# Shaping a nanobody against ribosomal protein uS19

A phenylalanine on a helix is the lone fully nonpolar aromatic residue in the site studied here, a patch that mixes leucines with charged side chains. The site belongs to the archaeal small ribosomal subunit protein uS19, and the binder is a nanobody. All structures and binding changes below are computer predictions, not measurements.

Target sequence: MTNEENLEVEVRKKEQTFRGKTLEELKALDVREFANLLSSNRKRNVLRNFQEHEKFLSLVKKRTKKPIRTHKRDMVILPGLVGLKINIYNGKEFVSTEITFEMLGHKFGEFAVTRTKTKHSKEEKAGKNKKEVKK

Starting nanobody: EVQLVESGGGLVQPGGSLRLSCAASGFSVLLYNLSWVRQAPGKGLEWIGRIPVFEPTTYNPSLKSLVTISRDNSKNTLYLQMNSLRAEDTATYYCARVYGGSPFLGDIWGQGTTVTVSS

Folding the sequences together gives this model.
């Protein structure tokens, strides 16, 4: 129990930060203030899409049991979303993604990629259950 | 045009209750941090409470048991419910759109509504 040990422990408990702010500090901001911490391109994205952010935040605040889903792949991830599980459309299906601190300021679409076509499809879809599954 | 308009003030007897309204126009109350602040005659500003975008409402600890702040998104309106009013609650009450982390530093203020608690 030395002063050196206490000091080292305090230094090693490094908080995650985004542009010099902790999650607690980021959650104290409003949408406009958070946008000001972003690159010029992402700031413009948030400010141009205020109505979409309002709609999405309204959905999240309802606290329903229904899954939170979005097709808005180009929407910037806000501080209030950290810790939520959000289903992001990738063009074919919804990809369930837990929002982490490192994802702040990124766009939803970065975390719901589509499948590549580098491997040719060899699945036996057509030969299995033609009249049951597909129309 | 962006503005905030307070209403619901008036004369009330000690021990009474009152609900003030703050109607916002030109912006969504869901996307900005809002505060209630009051100023008694001849006194400085006193912060009442703050309703942030991403977090629960916070209150001045000395007023917490007497006041409740709420938001109605369908009316784009903020409310202040006050109970057990006393003479020292006589003041002009303002709502404000405030910067993050600040109880009353902001860019949009209403003109205020006056509450008088008689004797």
């Amino acid at each position: 129990m030395t002063n050196e040990e206490n000091l080292e422990v305090e230094v090693r408990k490094k908080e995650q930060t985004f542009r010099g702010k902790t999650l607690e500090e980021l959650k104290a901001l409003d949408v406009r203030e958070f946008a000001n911490l972003l690159s010029s391109n992402r700031k413009r994205n948030v400010l141009r899409n205020f109505q979409e952010h309002e709609k999405f935040l309204s959905l999240v605040k309802k606290r329903t049991k229904k899954p939170i889903r979005t097709h808005k792949r180009d929407m910037v991830i806000l501080p209030g979303l950290v810790g939520l599980k959000i289903n992001i459309y990738n063009g074919k299906e919804f990809v369930s993604t837990e929002i982490t601190f490192e994802m702040l300021g990124h766009k939803f679409g970065e975390f719901a990629v589509t499948r590549t076509k580098t491997k040719h499809s060899k699945e036996e879809k057509a030969g299995k259950n033609k009249k049951e599954v597909k129309k | 045009e962006v503005q905030l308009v307070e209403s619901g003030g008036g004369l009330v007897q000690p021990g009474g209750s009152l609900r003030l309204s703050c109607a916002a126009s030109g912006f969504s109350v869901l996307l900005y941090n809002l505060s209630w602040v009051r100023q008694a005659p001849g006194k400085g500003l006193e912060w009442i409470g703050r309703i942030p975008v991403f977090e629960p409402t916070t209150y001045n600890p000395s007023l917490k048991s007497l006041v409740t702040i709420s938001r109605d998104n369908s009316k784009n309106t903020l409310y202040l419910q006050m109970n057990s009013l006393r003479a020292e609650d006589t003041a002009t009450y303002y709502c404000a759109r405030v910067y993050g982390g600040s109880p009353f530093l902001g860019d949009i203020w209403g003109q205020g509504t006056t509450v008088t608690v008689s004797s």

Residues are numbered sequentially along each chain, not by an antibody scheme. The nanobody's binding loops are CDR1, CDR2 and CDR3. Each trial makes replacements in the best design so far, the incumbent, and is compared with it.

## 1. F54N

The binder's F54, in CDR2, rests among target K27, L29, L57, L78, P79 and G80. What happens if it becomes asparagine?

Result: The variant is a far poorer predicted binder and has no reliable placement on the target. A small polar amide probably cannot stand in for a ring in this largely nonpolar pocket.

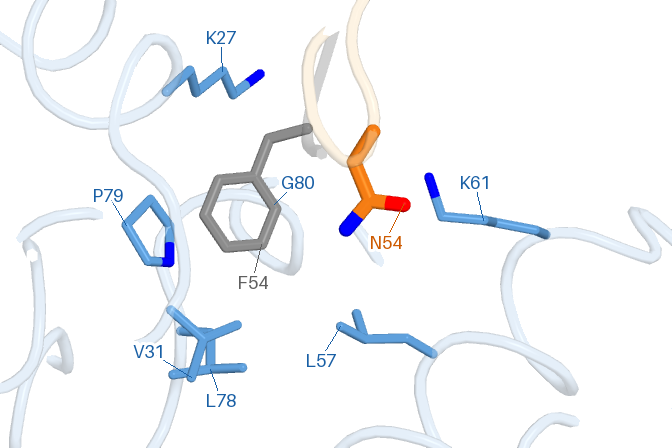
F54N laid onto the incumbent's pose near target L57, L78 and P79, with the old side chain gray, the new one orange and target residues blue. These views use one predicted model apiece and draw its polar contacts as dashes; a bond that most other predictions lack is treated as absent in the text.

## 2. G101V

In CDR3, the binder's G101 only grazes target A28. How does valine fare here?

Result: Predicted binding is about the same, and the incumbent stays. Valine also just brushes A28, although binder F54 picks up contacts with target D30 and V31.

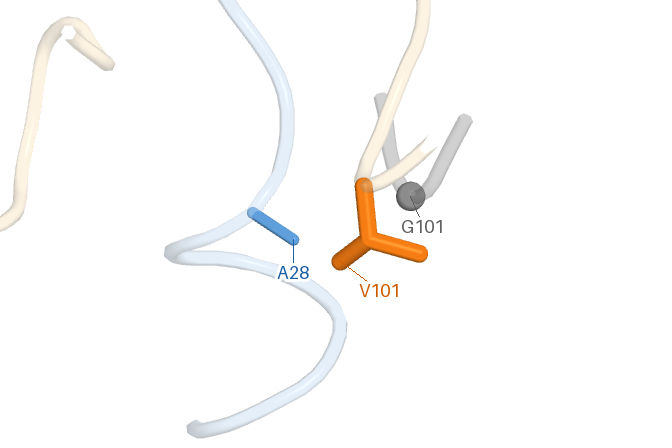
G101V beside target A28.

## 3. S28Y+E55Q

Binder S28, in CDR1, hydrogen-bonds to target E54, while binder E55, in CDR2, lies against target K27. What do tyrosine and glutamine do in their places?

Result: This is a far better predicted binder, and both replacements carry forward. Y28 gives up the hydrogen bond but spreads over target F50, Q51 and E54. Q55 touches target K27 and A28 and hydrogen-bonds to the backbone of E24, and binder L30 gains target L57. The ring's wider coverage may help, but this trial cannot divide the credit.

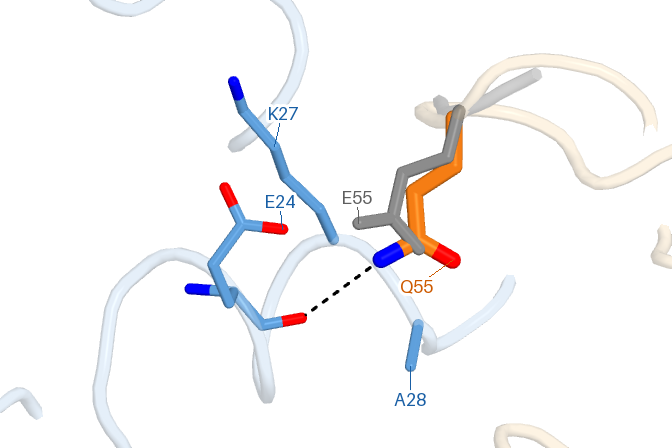
E55Q with target E24, K27 and A28.

## 4. L30Y+L31V

In CDR1, binder L30 touches target E54, L57, S58 and K61. Its neighbor L31 nestles against target V31, F50, H53 and E54, and forms a backbone-to-backbone hydrogen bond with V31. What if the first grows and the second shrinks?

Result: The pair makes a far poorer predicted binder. Y30 hydrogen-bonds to target E54 but leaves its other partners. The new valine keeps the backbone bond yet misses target H53 and E54, and binder Y28 loses target F50 and E54. Thinner packing along the helix is the likely cost.

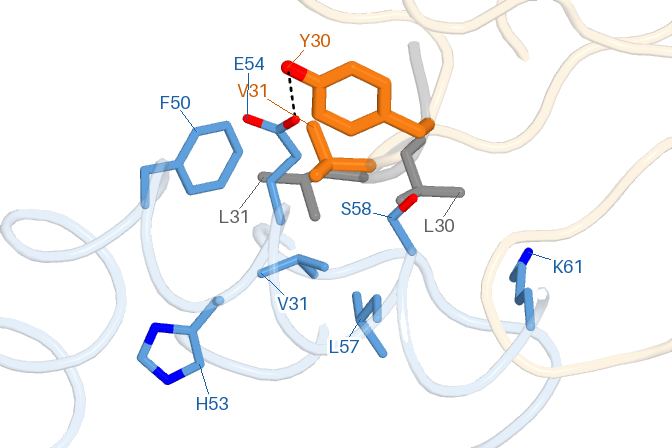
L30Y+L31V with target V31, F50, H53, E54 and L57.

## 5. Y28S+F54W

Binder Y28 covers target F50, Q51 and E54, and F54 occupies the pocket around target L57. How do serine and the larger tryptophan compare?

Result: The design is a far poorer predicted binder. S28 makes no lasting contact, and W54 keeps only target K27, L57 and G80. Binder L31 also loses its backbone bond. Either replacement could be responsible.

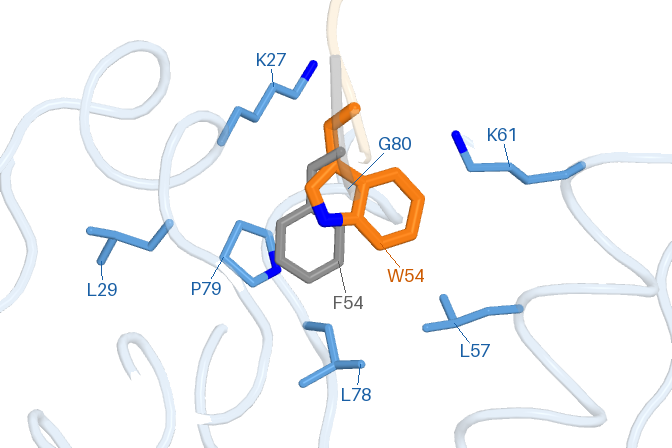
F54W among target K27, L29, L57, L78, P79 and G80.

## 6. Y28W

What if the binder's Y28, lying on target F50, Q51 and E54, becomes a bigger aromatic residue?

Result: Tryptophan gives a far poorer predicted binder. It touches the same target residues, while binder L31 loses target H53. These contacts do little to explain so large a drop.

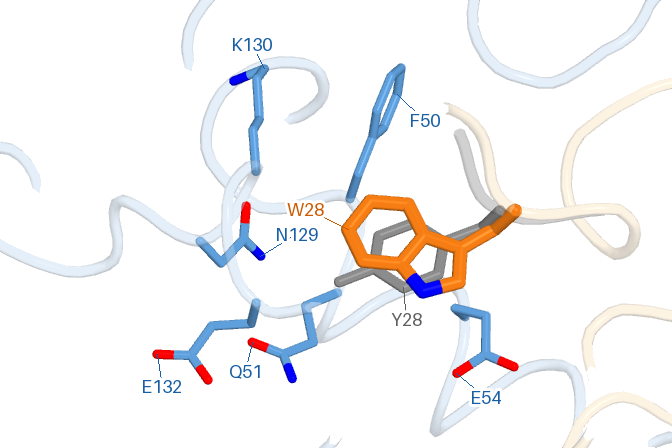
Y28W with target F50, Q51 and E54.

## 7. Y28R+L31F

Binder Y28 and L31 both lean on target F50 and E54. What follows from a positive charge at the first position and a ring at the second?

Result: A far poorer predicted binder emerges, with no dependable pose. Arginine could in principle pair with target E54, but it may cover the surface less well, or phenylalanine may crowd the leucine's space.

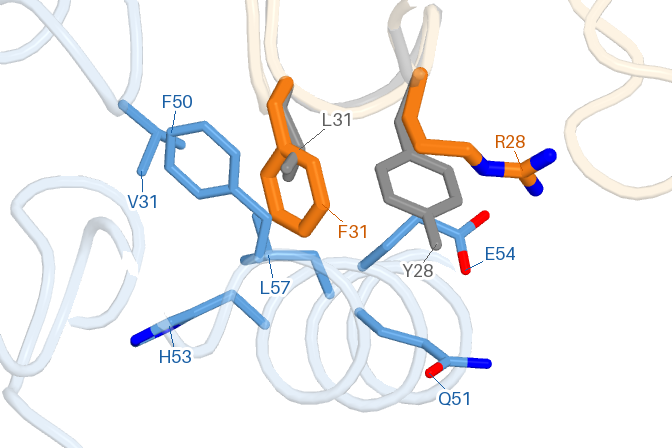
Y28R+L31F laid onto the incumbent's pose near target V31, F50, Q51 and E54.

## 8. L31Y

Binder L31 sits between target V31, F50, H53 and E54. How does tyrosine do as the only replacement?

Result: It is a far poorer predicted binder, and its position on the target is uncertain. The space probably suits a compact aliphatic side chain better than a long ring with a polar tip.

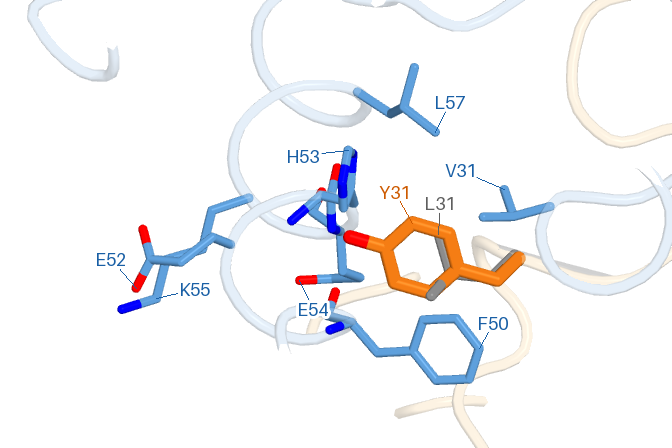
L31Y laid onto the incumbent's pose near target V31, F50, H53 and E54.

## 9. G101N

The binder's G101 still makes only glancing contact with target A28. What does asparagine change?

Result: The variant is a better predicted binder and becomes the incumbent, carrying S28Y+E55Q+G101N. N101 scarcely reaches A28 either, so the contacts do not explain the gain. Since valine made no real difference earlier, simply removing glycine seems insufficient.

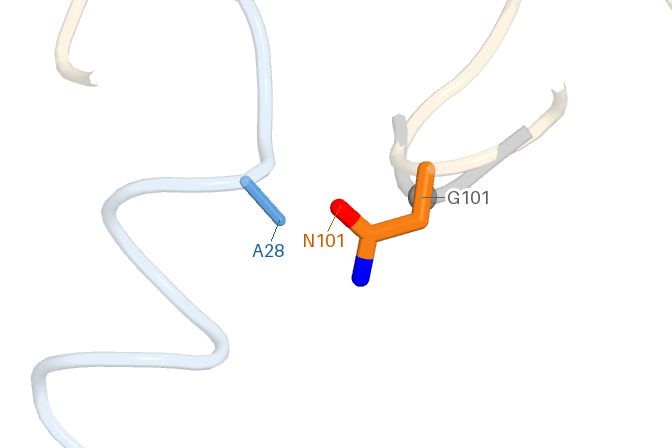
G101N beside target A28.

## 10. Y32A+F54L

Binder Y32, in CDR1, lies against target D30 and R32, and F54 sits in the pocket lined by target L29, L57 and L78. What if both rings become smaller nonpolar groups?

Result: This variant is a far poorer predicted binder and cannot be placed with confidence. Both replacements remove surface that probably supports packing, and their effects cannot be separated.

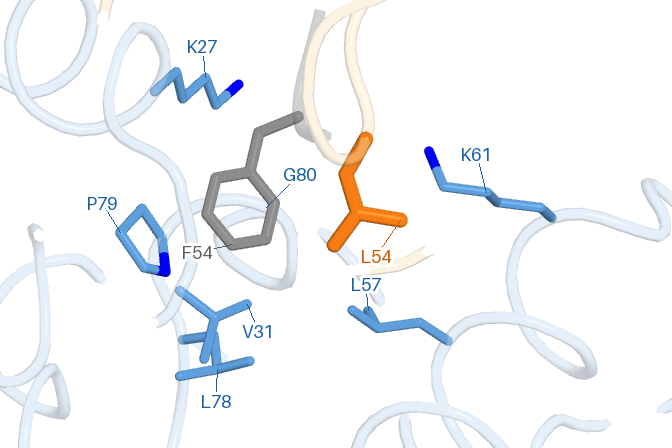
F54L laid onto the incumbent's pose near target K27, L57, L78 and P79.

## 11. Y28N+F54I

Binder Y28 meets the helix at target F50, while F54 reaches target L78 and P79. How do asparagine and isoleucine serve instead?

Result: They yield a far poorer predicted binder with no trustworthy pose. Isoleucine is nonpolar but lacks a flat face, and asparagine offers less surface than tyrosine. Either loss may matter.

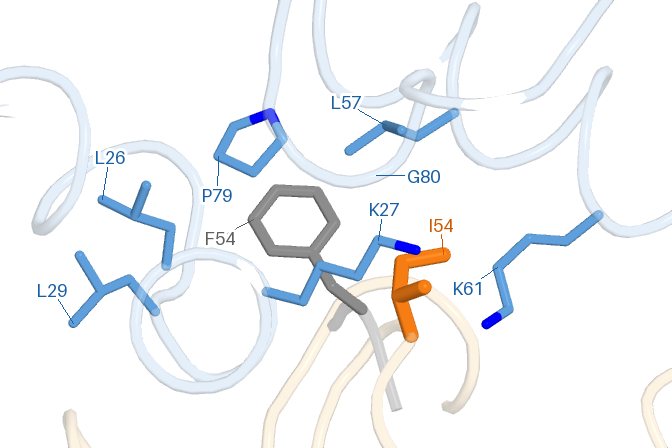
F54I with target K27, L29, L57, P79 and G80.

## 12. L31N

Asparagine is close to leucine in size but polar. What happens when it replaces binder L31, next to target V31 and F50?

Result: The outcome is a far poorer predicted binder, without a settled pose. Burying an amide against these nonpolar neighbors probably costs hydrogen bonds to water that the site cannot repay.

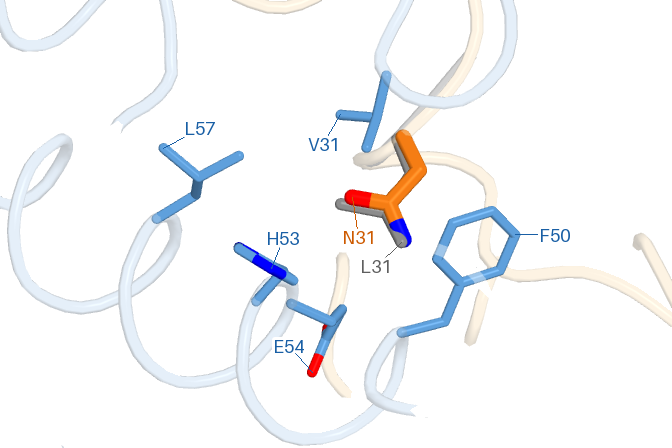
L31N laid onto the incumbent's pose near target V31, F50, H53 and E54.

## 13. N33Y+V53M

Binder N33 hydrogen-bonds to the backbone of target A28. Binder V53 touches target D30 and bonds through its own backbone to target K61. What do larger side chains do here?

Result: The variant is a far poorer predicted binder, and no reliable arrangement appears. Tyrosine may forfeit the bond to A28, or added bulk at either position may hold the loops away.

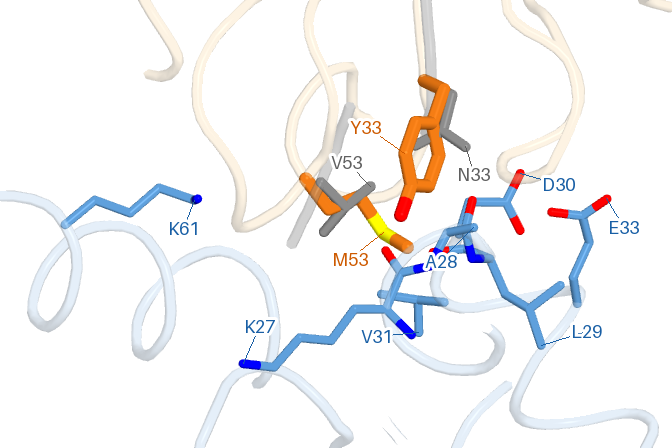
N33Y+V53M laid onto the incumbent's pose near target A28, D30 and K61.

## 14. F54W+V98Y

Binder F54 spans the pocket from target L29 to P79, whereas V98, in CDR3, hardly meets target D30. What comes of enlarging both?

Result: Together they make a far poorer predicted binder. W54 reaches target L81 but loses L29 and P79. Y98 still only skims target D30, which binder N33 now touches. An awkward tryptophan fit would agree with trial 5, though neither trial isolates it.

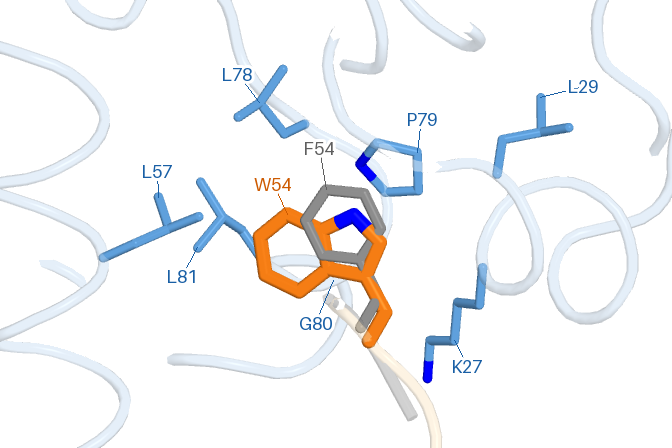
F54W among target K27, L29, L57, P79 and L81.

## 15. F54L+G100A

Binder G100, in CDR3, forms a backbone hydrogen bond to target E33. What if it gains a methyl group while F54, in the pocket by target L57, becomes leucine?

Result: The design is a far poorer predicted binder, and the nanobody shifts. A100 keeps its bond and adds target A28 and L29, but L54 merely grazes target K27. CDR1 gains some contacts and loses others, including those of Y28 with target F50 and Q51. Leucine may anchor the pocket poorly, although alanine could also drive the shift.

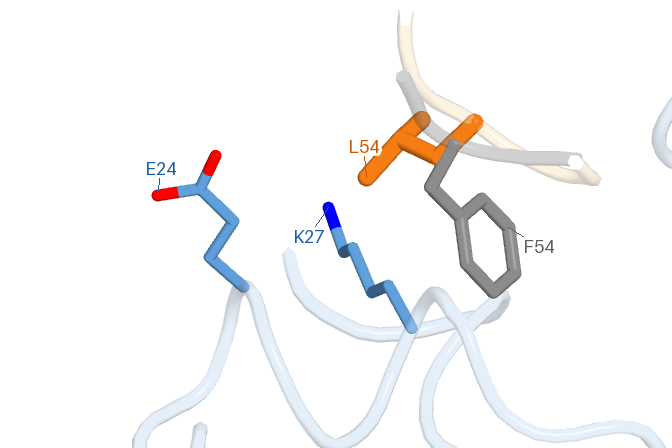
F54L near target E24 and K27, with the old binder laid onto the new pose.

## 16. Y28S

Binder Y28 lies across target F50, Q51 and E54. What happens if it alone returns to serine, with Q55 and N101 retained?

Result: The reversal is a far poorer predicted binder. S28 regains its hydrogen bond to target E54 but leaves F50 and Q51, although binder Y32 now touches F50. This isolates tyrosine's contribution and suggests that its broad packing is worth more than serine's bond.

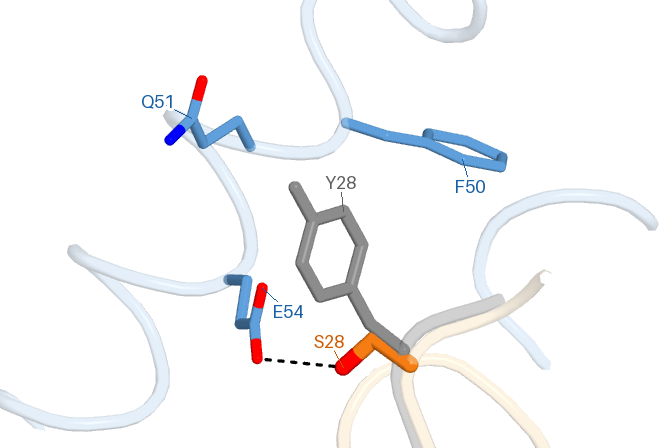
Y28S with target F50, Q51 and E54.

## What this target wants from a binder

The best design is the incumbent from trial 9, S28Y+E55Q+G101N. It is a far better predicted binder than the start, with a confidently modelled interface.

Final nanobody: EVQLVESGGGLVQPGGSLRLSCAASGFYVLLYNLSWVRQAPGKGLEWIGRIPVFQPTTYNPSLKSLVTISRDNSKNTLYLQMNSLRAEDTATYYCARVYGNSPFLGDIWGQGTTVTVSS

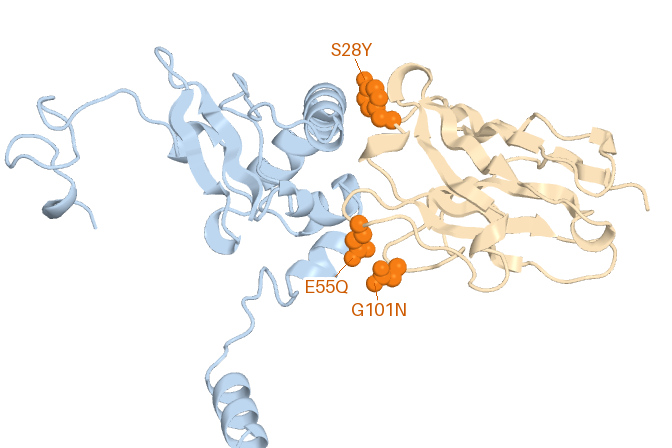
The final complex, with the target pale blue, the binder pale orange and the side chains changed by S28Y+E55Q+G101N as orange spheres.

The predictions favor three closely fitted binder side chains. Position 54 prefers phenylalanine in the pocket around target L29, L57, L78 and P79, although only asparagine is tested there alone. Position 31 prefers leucine against target V31 and F50, with its backbone hydrogen bond intact. Position 28 prefers tyrosine across target F50, Q51 and E54, where serine and tryptophan both fall well short.

Around these, the best model keeps binder L30 on the helix and Y32 and V53 against target D30. Binder N33 and R50 hydrogen-bond to the backbone of target A28, G100 bonds to target E33, and D107 forms a salt bridge with target R32. Asparagine is favored at binder position 101 for unclear reasons, while Q55 is retained without a test of its own.

The predictions argue against small polar residues at binder positions 28, 31 and 54, and against larger rings there. They favor side chains that match each surface in both shape and chemistry.